Designing a minibinder against a tail assembly chaperone

The target is a tail assembly chaperone from Enterobacterales, or possibly one domain of it.

Target sequence: MSESLAILLPERTLTLAGKEVVVHEYTLAEQLKYRAPLKAISDGFKALMLNSPEAEVSLDALYDLMGQLANEVIQAVAVSCGESVEWVSALTGEDSDALLMVWWGVNAPFFTRSAVREKMIEMAKARQARLIGQASSPVLSPTDTTTVHSPITQPDN

Starting binder sequence: MDEDERVRRLLEAVREAYRTHRRAVFSFADEVEAERERGSPGYRPSPRAARRIRRFALMASFINAIKELLFSD

Backbone model:
């Protein structure tokens, strides 16, 4: 019928290690205050998606990225669920997997929008180049080769 | 197809991919809550369901879905 519950409730409550935590979308204040770790994560995923356009992202590449960004991810998760970095770092087993998955599910739009925006800018630049090329006319290419040795020294004056 | 329509279709597809992924993640969260209500603390979601879904495989599937949308066409 409708997916309105997921849209209306962008956050998710979990019980982890005997504690109830709410995983939420980053507020404006959090986006500004924690910009450095959040940007590092966004930049990493943007590079992961855009640097090899024809190749699938492998599990190894994702593991490597998450390892490179481990401190930033733990920080970002802690902010999203309202817990300390120490508490998040200490989770194990299915609790840590659940928290990481839900954090990503809640905040994936935030972390991937830069890649989407960059692609949209690329599409707009390609459109601009086509419009400029149409205005420049195709005459610039082929007839120039037929006049290459005829210097434009024949002014029709 | 004009460029404005192409952009609009891309954004709609991306939004749908976000919803599909969030639905999958929230279904996992529902499983954790149901397991906790059955008796054990929420530390132990249903072992079979949780073990069959590795976190990075779900993330990779979503990332590749978005990536395909960005480079399809």

All structures and effects described here come from computer predictions of the interface, and none has been confirmed by experiment.

1. Tyr18, in the binder's first helix, rests against target Pro109 and hydrogen-bonds to target Thr112. What does the replacement Y18R do? Prediction: Binding is expected to stay about the same, so the starting design remains the current lead. Arginine keeps both contacts and adds a hydrogen bond to the backbone of Pro109. Its long stem and polar tip probably stand in for tyrosine's ring and hydroxyl.

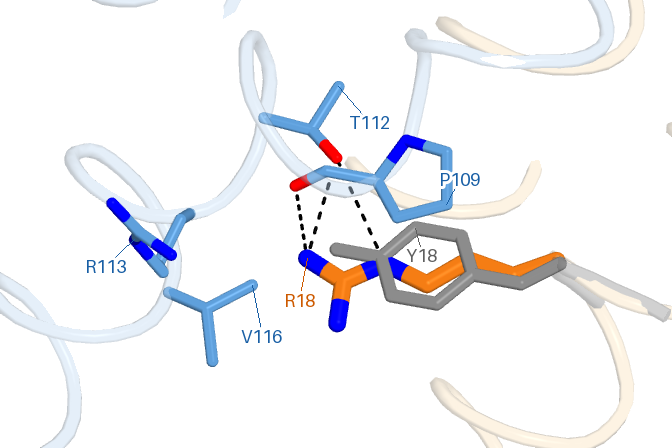
Y18R near target Pro109 and Thr112, with the old side chain in gray, the new one in orange and target residues in blue. The close-ups each come from a single predicted structure, whose polar contacts are dashed; a bond that most other predictions lack is treated as absent in the text.

2. In the binder's second helix, Ile66 and Lys67 both touch target Met49, and Lys67 also meets target Pro53 and hydrogen-bonds to the backbone of target Ser52 and Ala55. What happens with I66Q and K67F together? Prediction: The pair is predicted to diminish binding sharply and is dropped. Neither new residue can be placed reliably. Phenylalanine cannot supply lysine's hydrogen bonds, and glutamine is more polar than isoleucine, so either could be responsible.

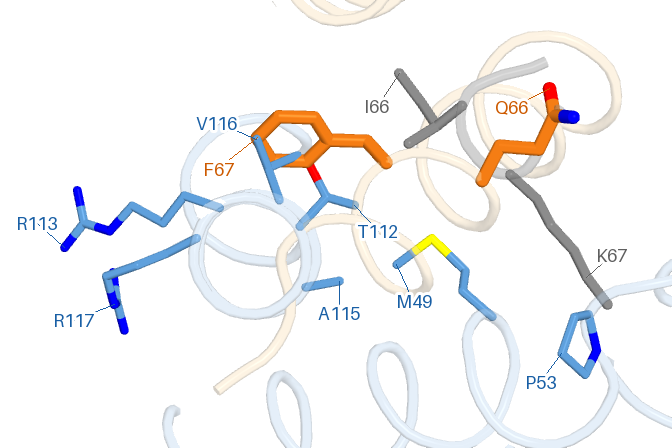
I66Q and K67F, laid onto the earlier design's pose, near target Met49, Pro53 and Val116.

3. Binder Ala50 and Arg51, in the second helix, only graze target Glu94. How do A50K and R51K affect the design? Prediction: Computed binding hardly moves, and neither is kept. Lys51 forms a salt bridge with Glu94, while Lys50 finds no lasting partner. The new charge pair may be worth little because water competes for both groups.

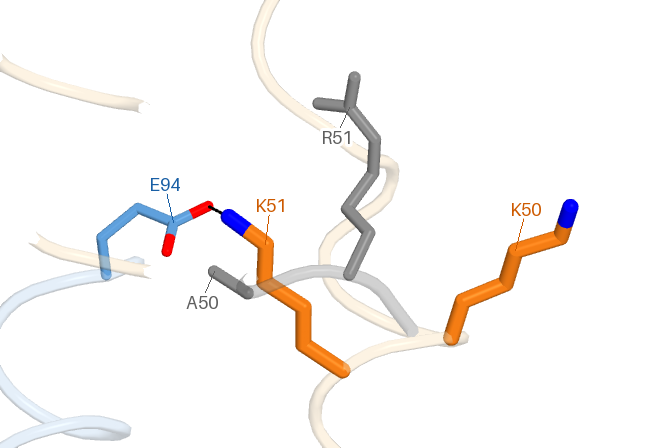
A50K and R51K beside target Glu94.

4. Val25, in the binder's first helix, lies against target Met101 and Gly105. What follows from V25T? Prediction: This replacement is predicted to boost binding, and the variant becomes the current lead. Threonine touches the same residues, while binder Arg22 gains contact with target Gly105 and binder Arg48 with target Glu94. Exchanging a methyl for a hydroxyl preserves the branched shape and may let the helix settle differently, though the local contacts do not explain the gain.

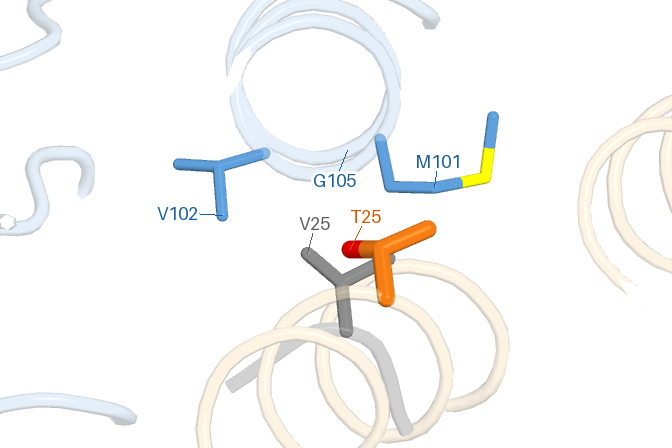
V25T with target Met101, Val102 and Gly105.

5. Binder Thr25 now sits on target Met101 and Gly105, and Ala60 in the second helix brushes target Val57, Leu59 and Leu62. What comes of T25I with A60D? Prediction: Binding is predicted to diminish greatly, so the current lead stands. Ile25 adds contact with target Val102, and Asp60 presses on Leu59. A charge among hydrophobic side chains is plausibly costly, as is extra bulk at position 25, but this trial cannot separate the two.

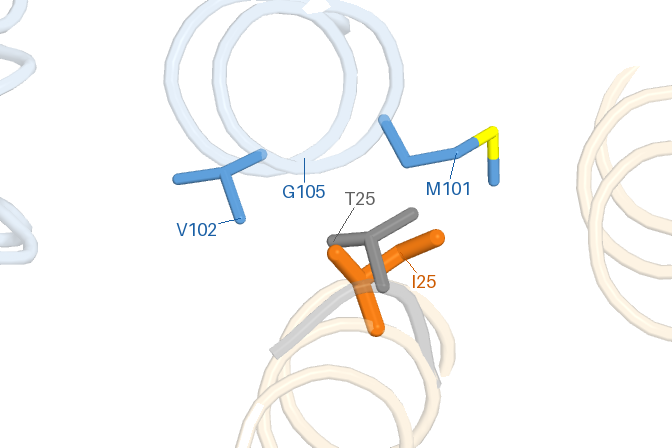
T25I with target Met101, Val102 and Gly105.

6. Phe26, in the binder's first helix, contacts target Arg12, Val102 and Val106, and its backbone hydrogen-bonds to Arg12. How does F26L fare? Prediction: It is predicted to diminish binding strongly and is set aside. Leucine still touches Arg12 and Val102 but loses Val106 and the hydrogen bond. Binder Arg22 also trades its bonds to the backbone of target Gly105 and Val106 for one to target Leu9. In this setting, the smaller side chain seems to loosen the surrounding contacts with too little in return.

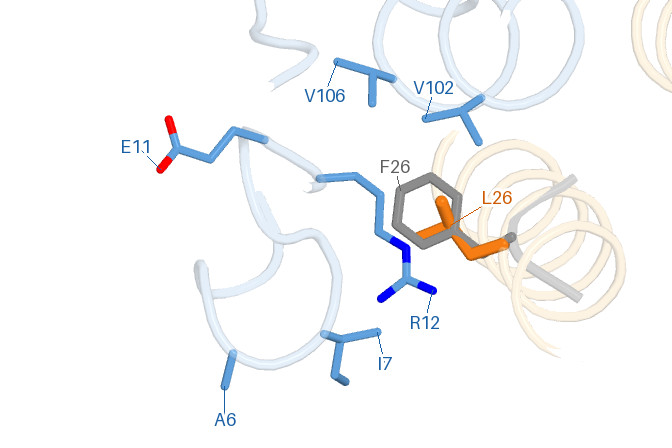
F26L among target Arg12, Val102 and Val106.

7. Binder Leu11, in the first helix, leans on target Met120. What is the effect of L11R? Prediction: Modelled binding is essentially unchanged, and leucine stays. Arg11 also lies against Met120, probably using the hydrocarbon part of its side chain much as leucine does.

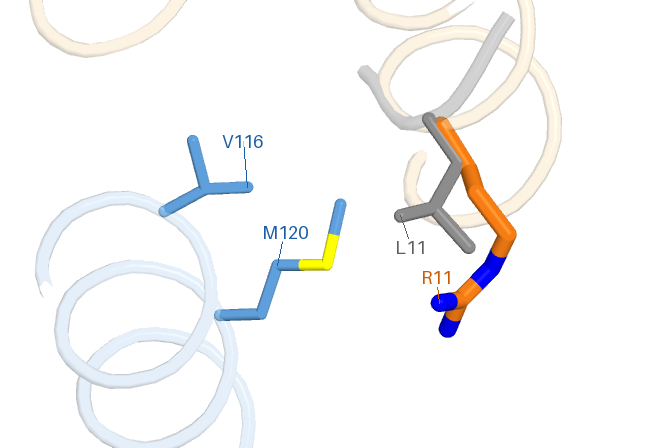
L11R near target Val116 and Met120.

8. Arg22, in the binder's first helix, forms a salt bridge with target Glu25, touches target Pro10 and hydrogen-bonds to the backbone of target Gly105 and Val106. Arg55, in the second helix, pairs with target Asp97 and touches target Met101. What do R22M and R55N do together? Prediction: They are predicted to diminish binding and are not carried forward. Met22 retains only Pro10, while Asn55 keeps Met101 and bonds to the backbone of Asp97. Both salt bridges disappear, and the loss could stem from either site.

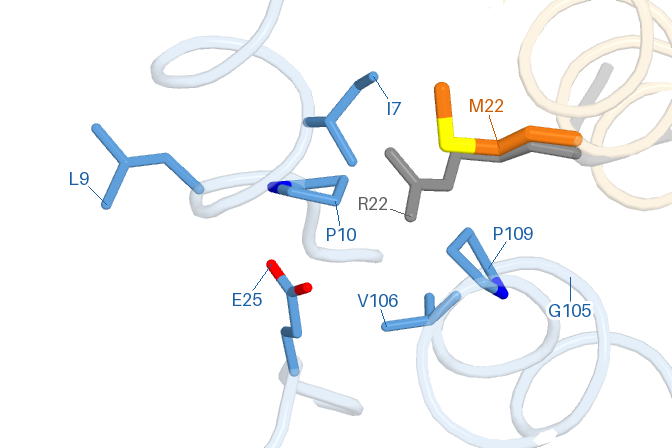
R22M with target Pro10, Glu25, Gly105 and Val106.

9. Binder Arg22 thus still links target Glu25 with the target backbone at Gly105 and Val106. What about R22D alone? Prediction: The replacement is predicted to diminish binding by a wide margin, so arginine remains. Aspartate makes only a glancing contact with Gly105. It is short, cannot donate those hydrogen bonds and carries the same charge as Glu25, which suggests that this site favors a long, positive hydrogen-bond donor.

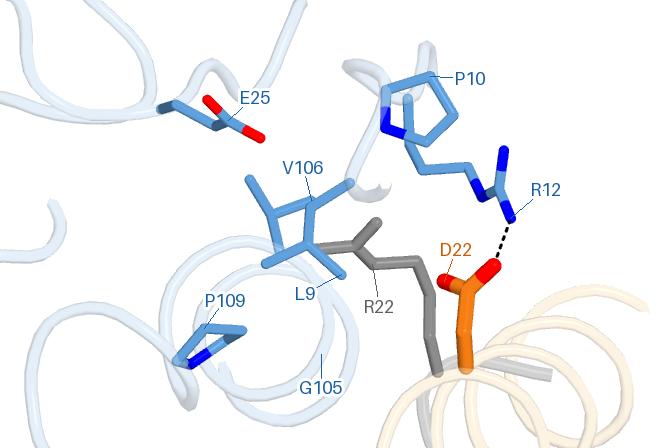
R22D with target Glu25, Gly105 and Val106.

10. Along the binder's first helix, Arg6 skims target Met123, and Tyr18 meets target Pro109 and bonds to target Thr112. How does the design respond to R6S with Y18F? Prediction: Binding is predicted to diminish, and both are discarded. Ser6 remains marginal, and Phe18 keeps Pro109 but loses the hydrogen bond. The missing hydroxyl is a reasonable suspect, since arginine preserves that bond in trial 1, but R6S may also contribute.

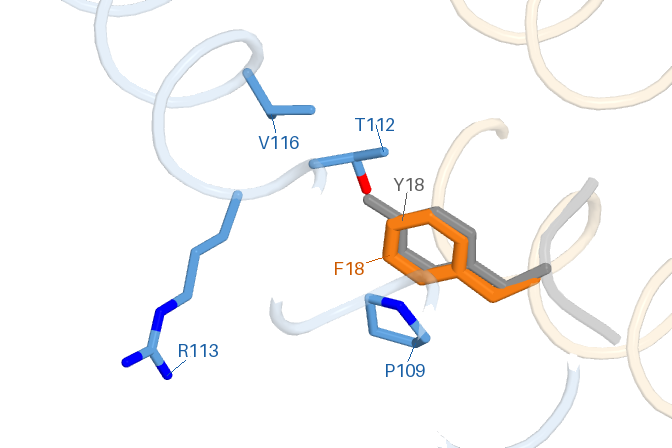
Y18F beside target Pro109 and Thr112.

11. Glu33, in the binder's first helix, has only slight contact with target Thr15. What does E33N bring? Prediction: This change is predicted to diminish binding, so glutamate is retained. Asn33 grazes target Leu14 and Thr15, and binder Phe26 loses its backbone hydrogen bond to target Arg12. These small shifts offer no clear explanation.

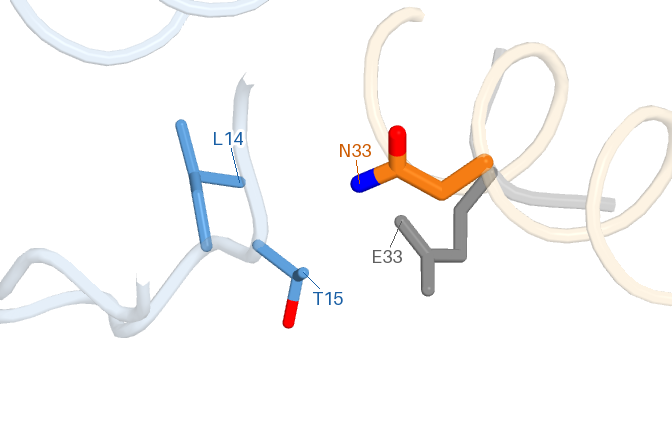
E33N near target Leu14 and Thr15.

12. Binder Val32, in the first helix, nestles against target Glu94 and Ala98. Where does V32L leave the design? Prediction: Expected binding is about level with the current lead, which keeps its place. Leucine holds both contacts and also reaches target Asp97. There appears to be room for a larger side chain, but little to gain from more hydrocarbon beside acidic residues.

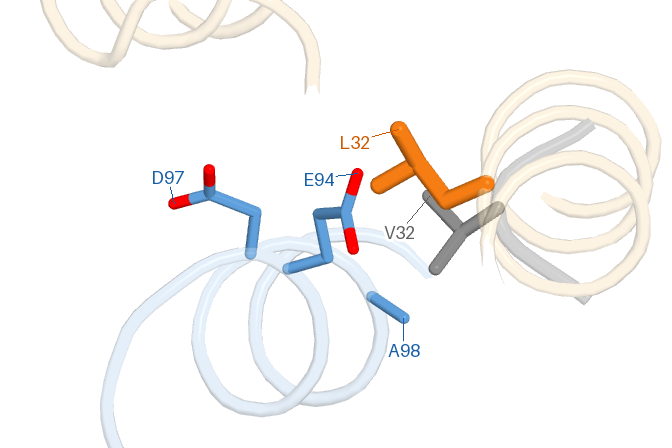
V32L with target Glu94, Asp97 and Ala98.

13. In the binder's first helix, His21 lies against target Trp104 and hydrogen-bonds to it, while Phe26 covers target Arg12, Val102 and Val106. What results from H21T with F26L? Prediction: The combination is predicted to diminish binding and is left behind. Thr21 scarcely reaches Trp104, and Leu26 again lacks Val106. Because F26L alone is already costly, the outcome does not show that H21T does harm.

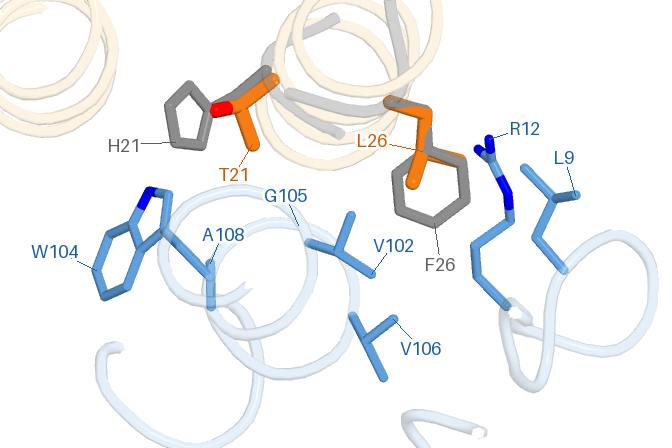
H21T and F26L with target Arg12, Val102, Trp104 and Val106.

14. Early in the binder's first helix, Glu3 touches target Arg127 and forms a salt bridge with target Arg130, and Leu11 meets target Met120. How do E3D and L11V play out? Prediction: Computed binding holds steady, and the current lead is unchanged. Asp3 preserves the salt bridge and Val11 still reaches Met120, so shorter side chains of similar chemistry seem sufficient.

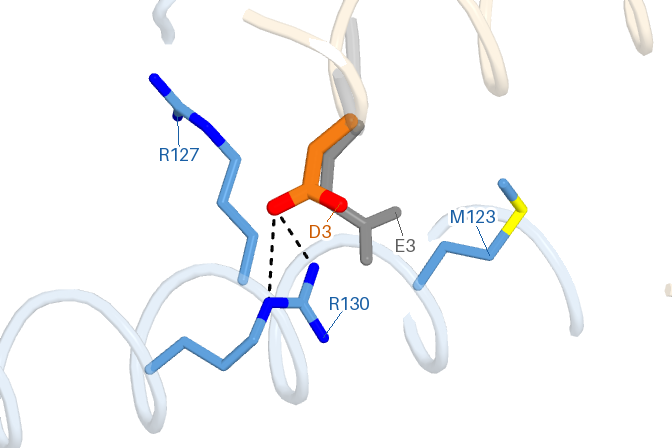
E3D near target Met123, Arg127 and Arg130.

15. In the current lead, Arg51 of the second helix forms a salt bridge with target Glu94. What does R51K do by itself? Prediction: No real change in binding is predicted, and arginine stays. Lysine lies against Glu94 and maintains the bridge, suggesting that either positive side chain serves.

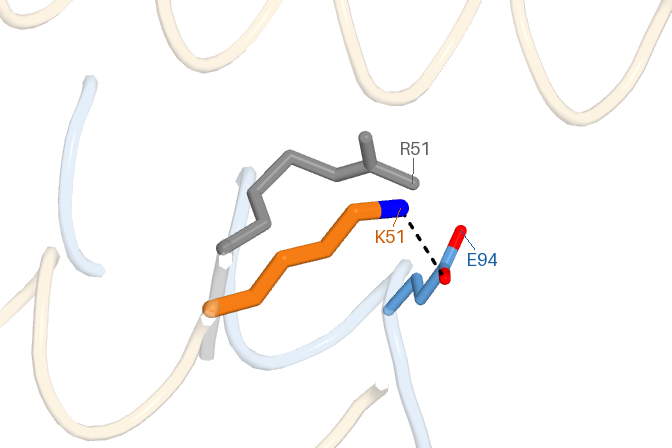
R51K beside target Glu94.

16. Binder Phe26, in the first helix, contacts target Arg12, Val102 and Val106, while binder Arg55, in the second, pairs with target Asp97 and touches target Met101. What happens when F26L accompanies R55F? Prediction: Together they are predicted to boost binding, and both enter the current lead. Leu26 touches target Arg12, Val102 and Gly105. Phe55 settles against target Leu100, Met101 and Trp104, a hydrophobic patch that likely suits an aromatic ring, and binder Arg48 takes up a salt bridge with Asp97. Since F26L alone sets the same lead back, the gain appears to require R55F, though whether leucine helps alongside it is untested.

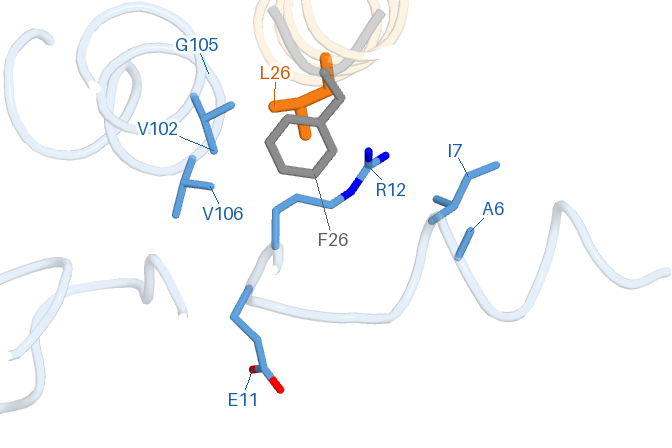
F26L among target Arg12, Val102, Gly105 and Val106.

17. Binder Asp4, in the first helix, lightly brushes target Arg127. Binder Asn64, in the second, touches target Glu56 and Val57 and hydrogen-bonds to the latter's backbone. What is the effect of D4G with N64M? Prediction: Modelled binding stays much the same, and neither is adopted. Gly4 has no stable contact, and Met64 keeps both neighbors without the hydrogen bond. New contacts elsewhere, such as binder Ile63 with target Trp104, may offset that loss.

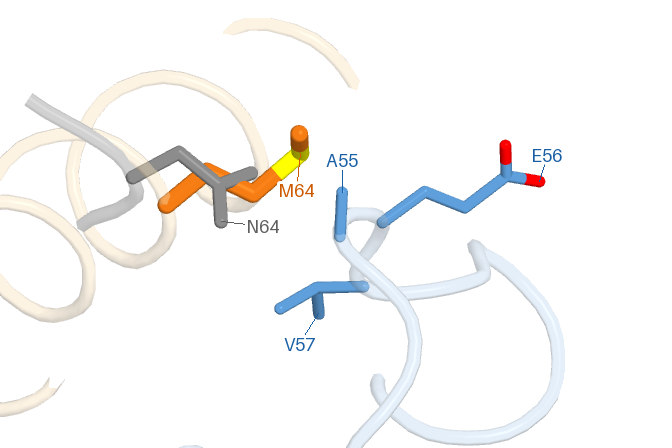
N64M with target Ala55, Glu56 and Val57.

The best design overall carries V25T, F26L and R55F, which together are predicted to boost binding greatly over the start, in a confidently modelled interface.

Final binder sequence: MDEDERVRRLLEAVREAYRTHRRATLSFADEVEAERERGSPGYRPSPRAARRIRFFALMASFINAIKELLFSD

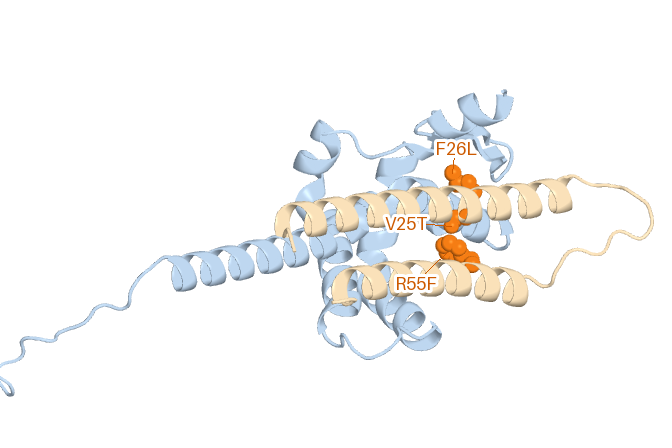
The whole final complex, with the target in pale blue, the binder in pale orange and the side chains changed by V25T, F26L and R55F as orange spheres.

For this target, the predictions favor a hydrophobic face on the binder's second helix. Phe55, Met59 and Phe62 gather around target Trp104, while binder Phe56, Ile63 and Ile66 extend the surface across target Leu62, Phe45 and Met49. Most of these positions are never varied, so their role is inferred from the structure. At the edges, binder Lys67 bonds to the target backbone, and positive side chains at binder positions 36, 48, 51 and 52 meet the target's acidic Glu94, Asp95 and Asp97.

On the first helix, the predictions favor threonine at 25 against target Gly105, arginine at 22 to donate hydrogen bonds to the target backbone, and glutamate at 33. Position 18 accepts tyrosine or arginine, both of which bond to target Thr112. Leucine at 26 is favored only in company with Phe55, while positions 3, 11, 32 and 51 tolerate the alternatives tried.

The predictions argue against an acid at 22, asparagine at 33 and F26L on its own. They also disfavor I66Q with K67F, T25I with A60D, R22M with R55N, and R6S with Y18F. Each of these pairs removes a hydrogen-bonding group or puts a charge against a hydrophobic surface, so both moves call for caution unless other contacts compensate.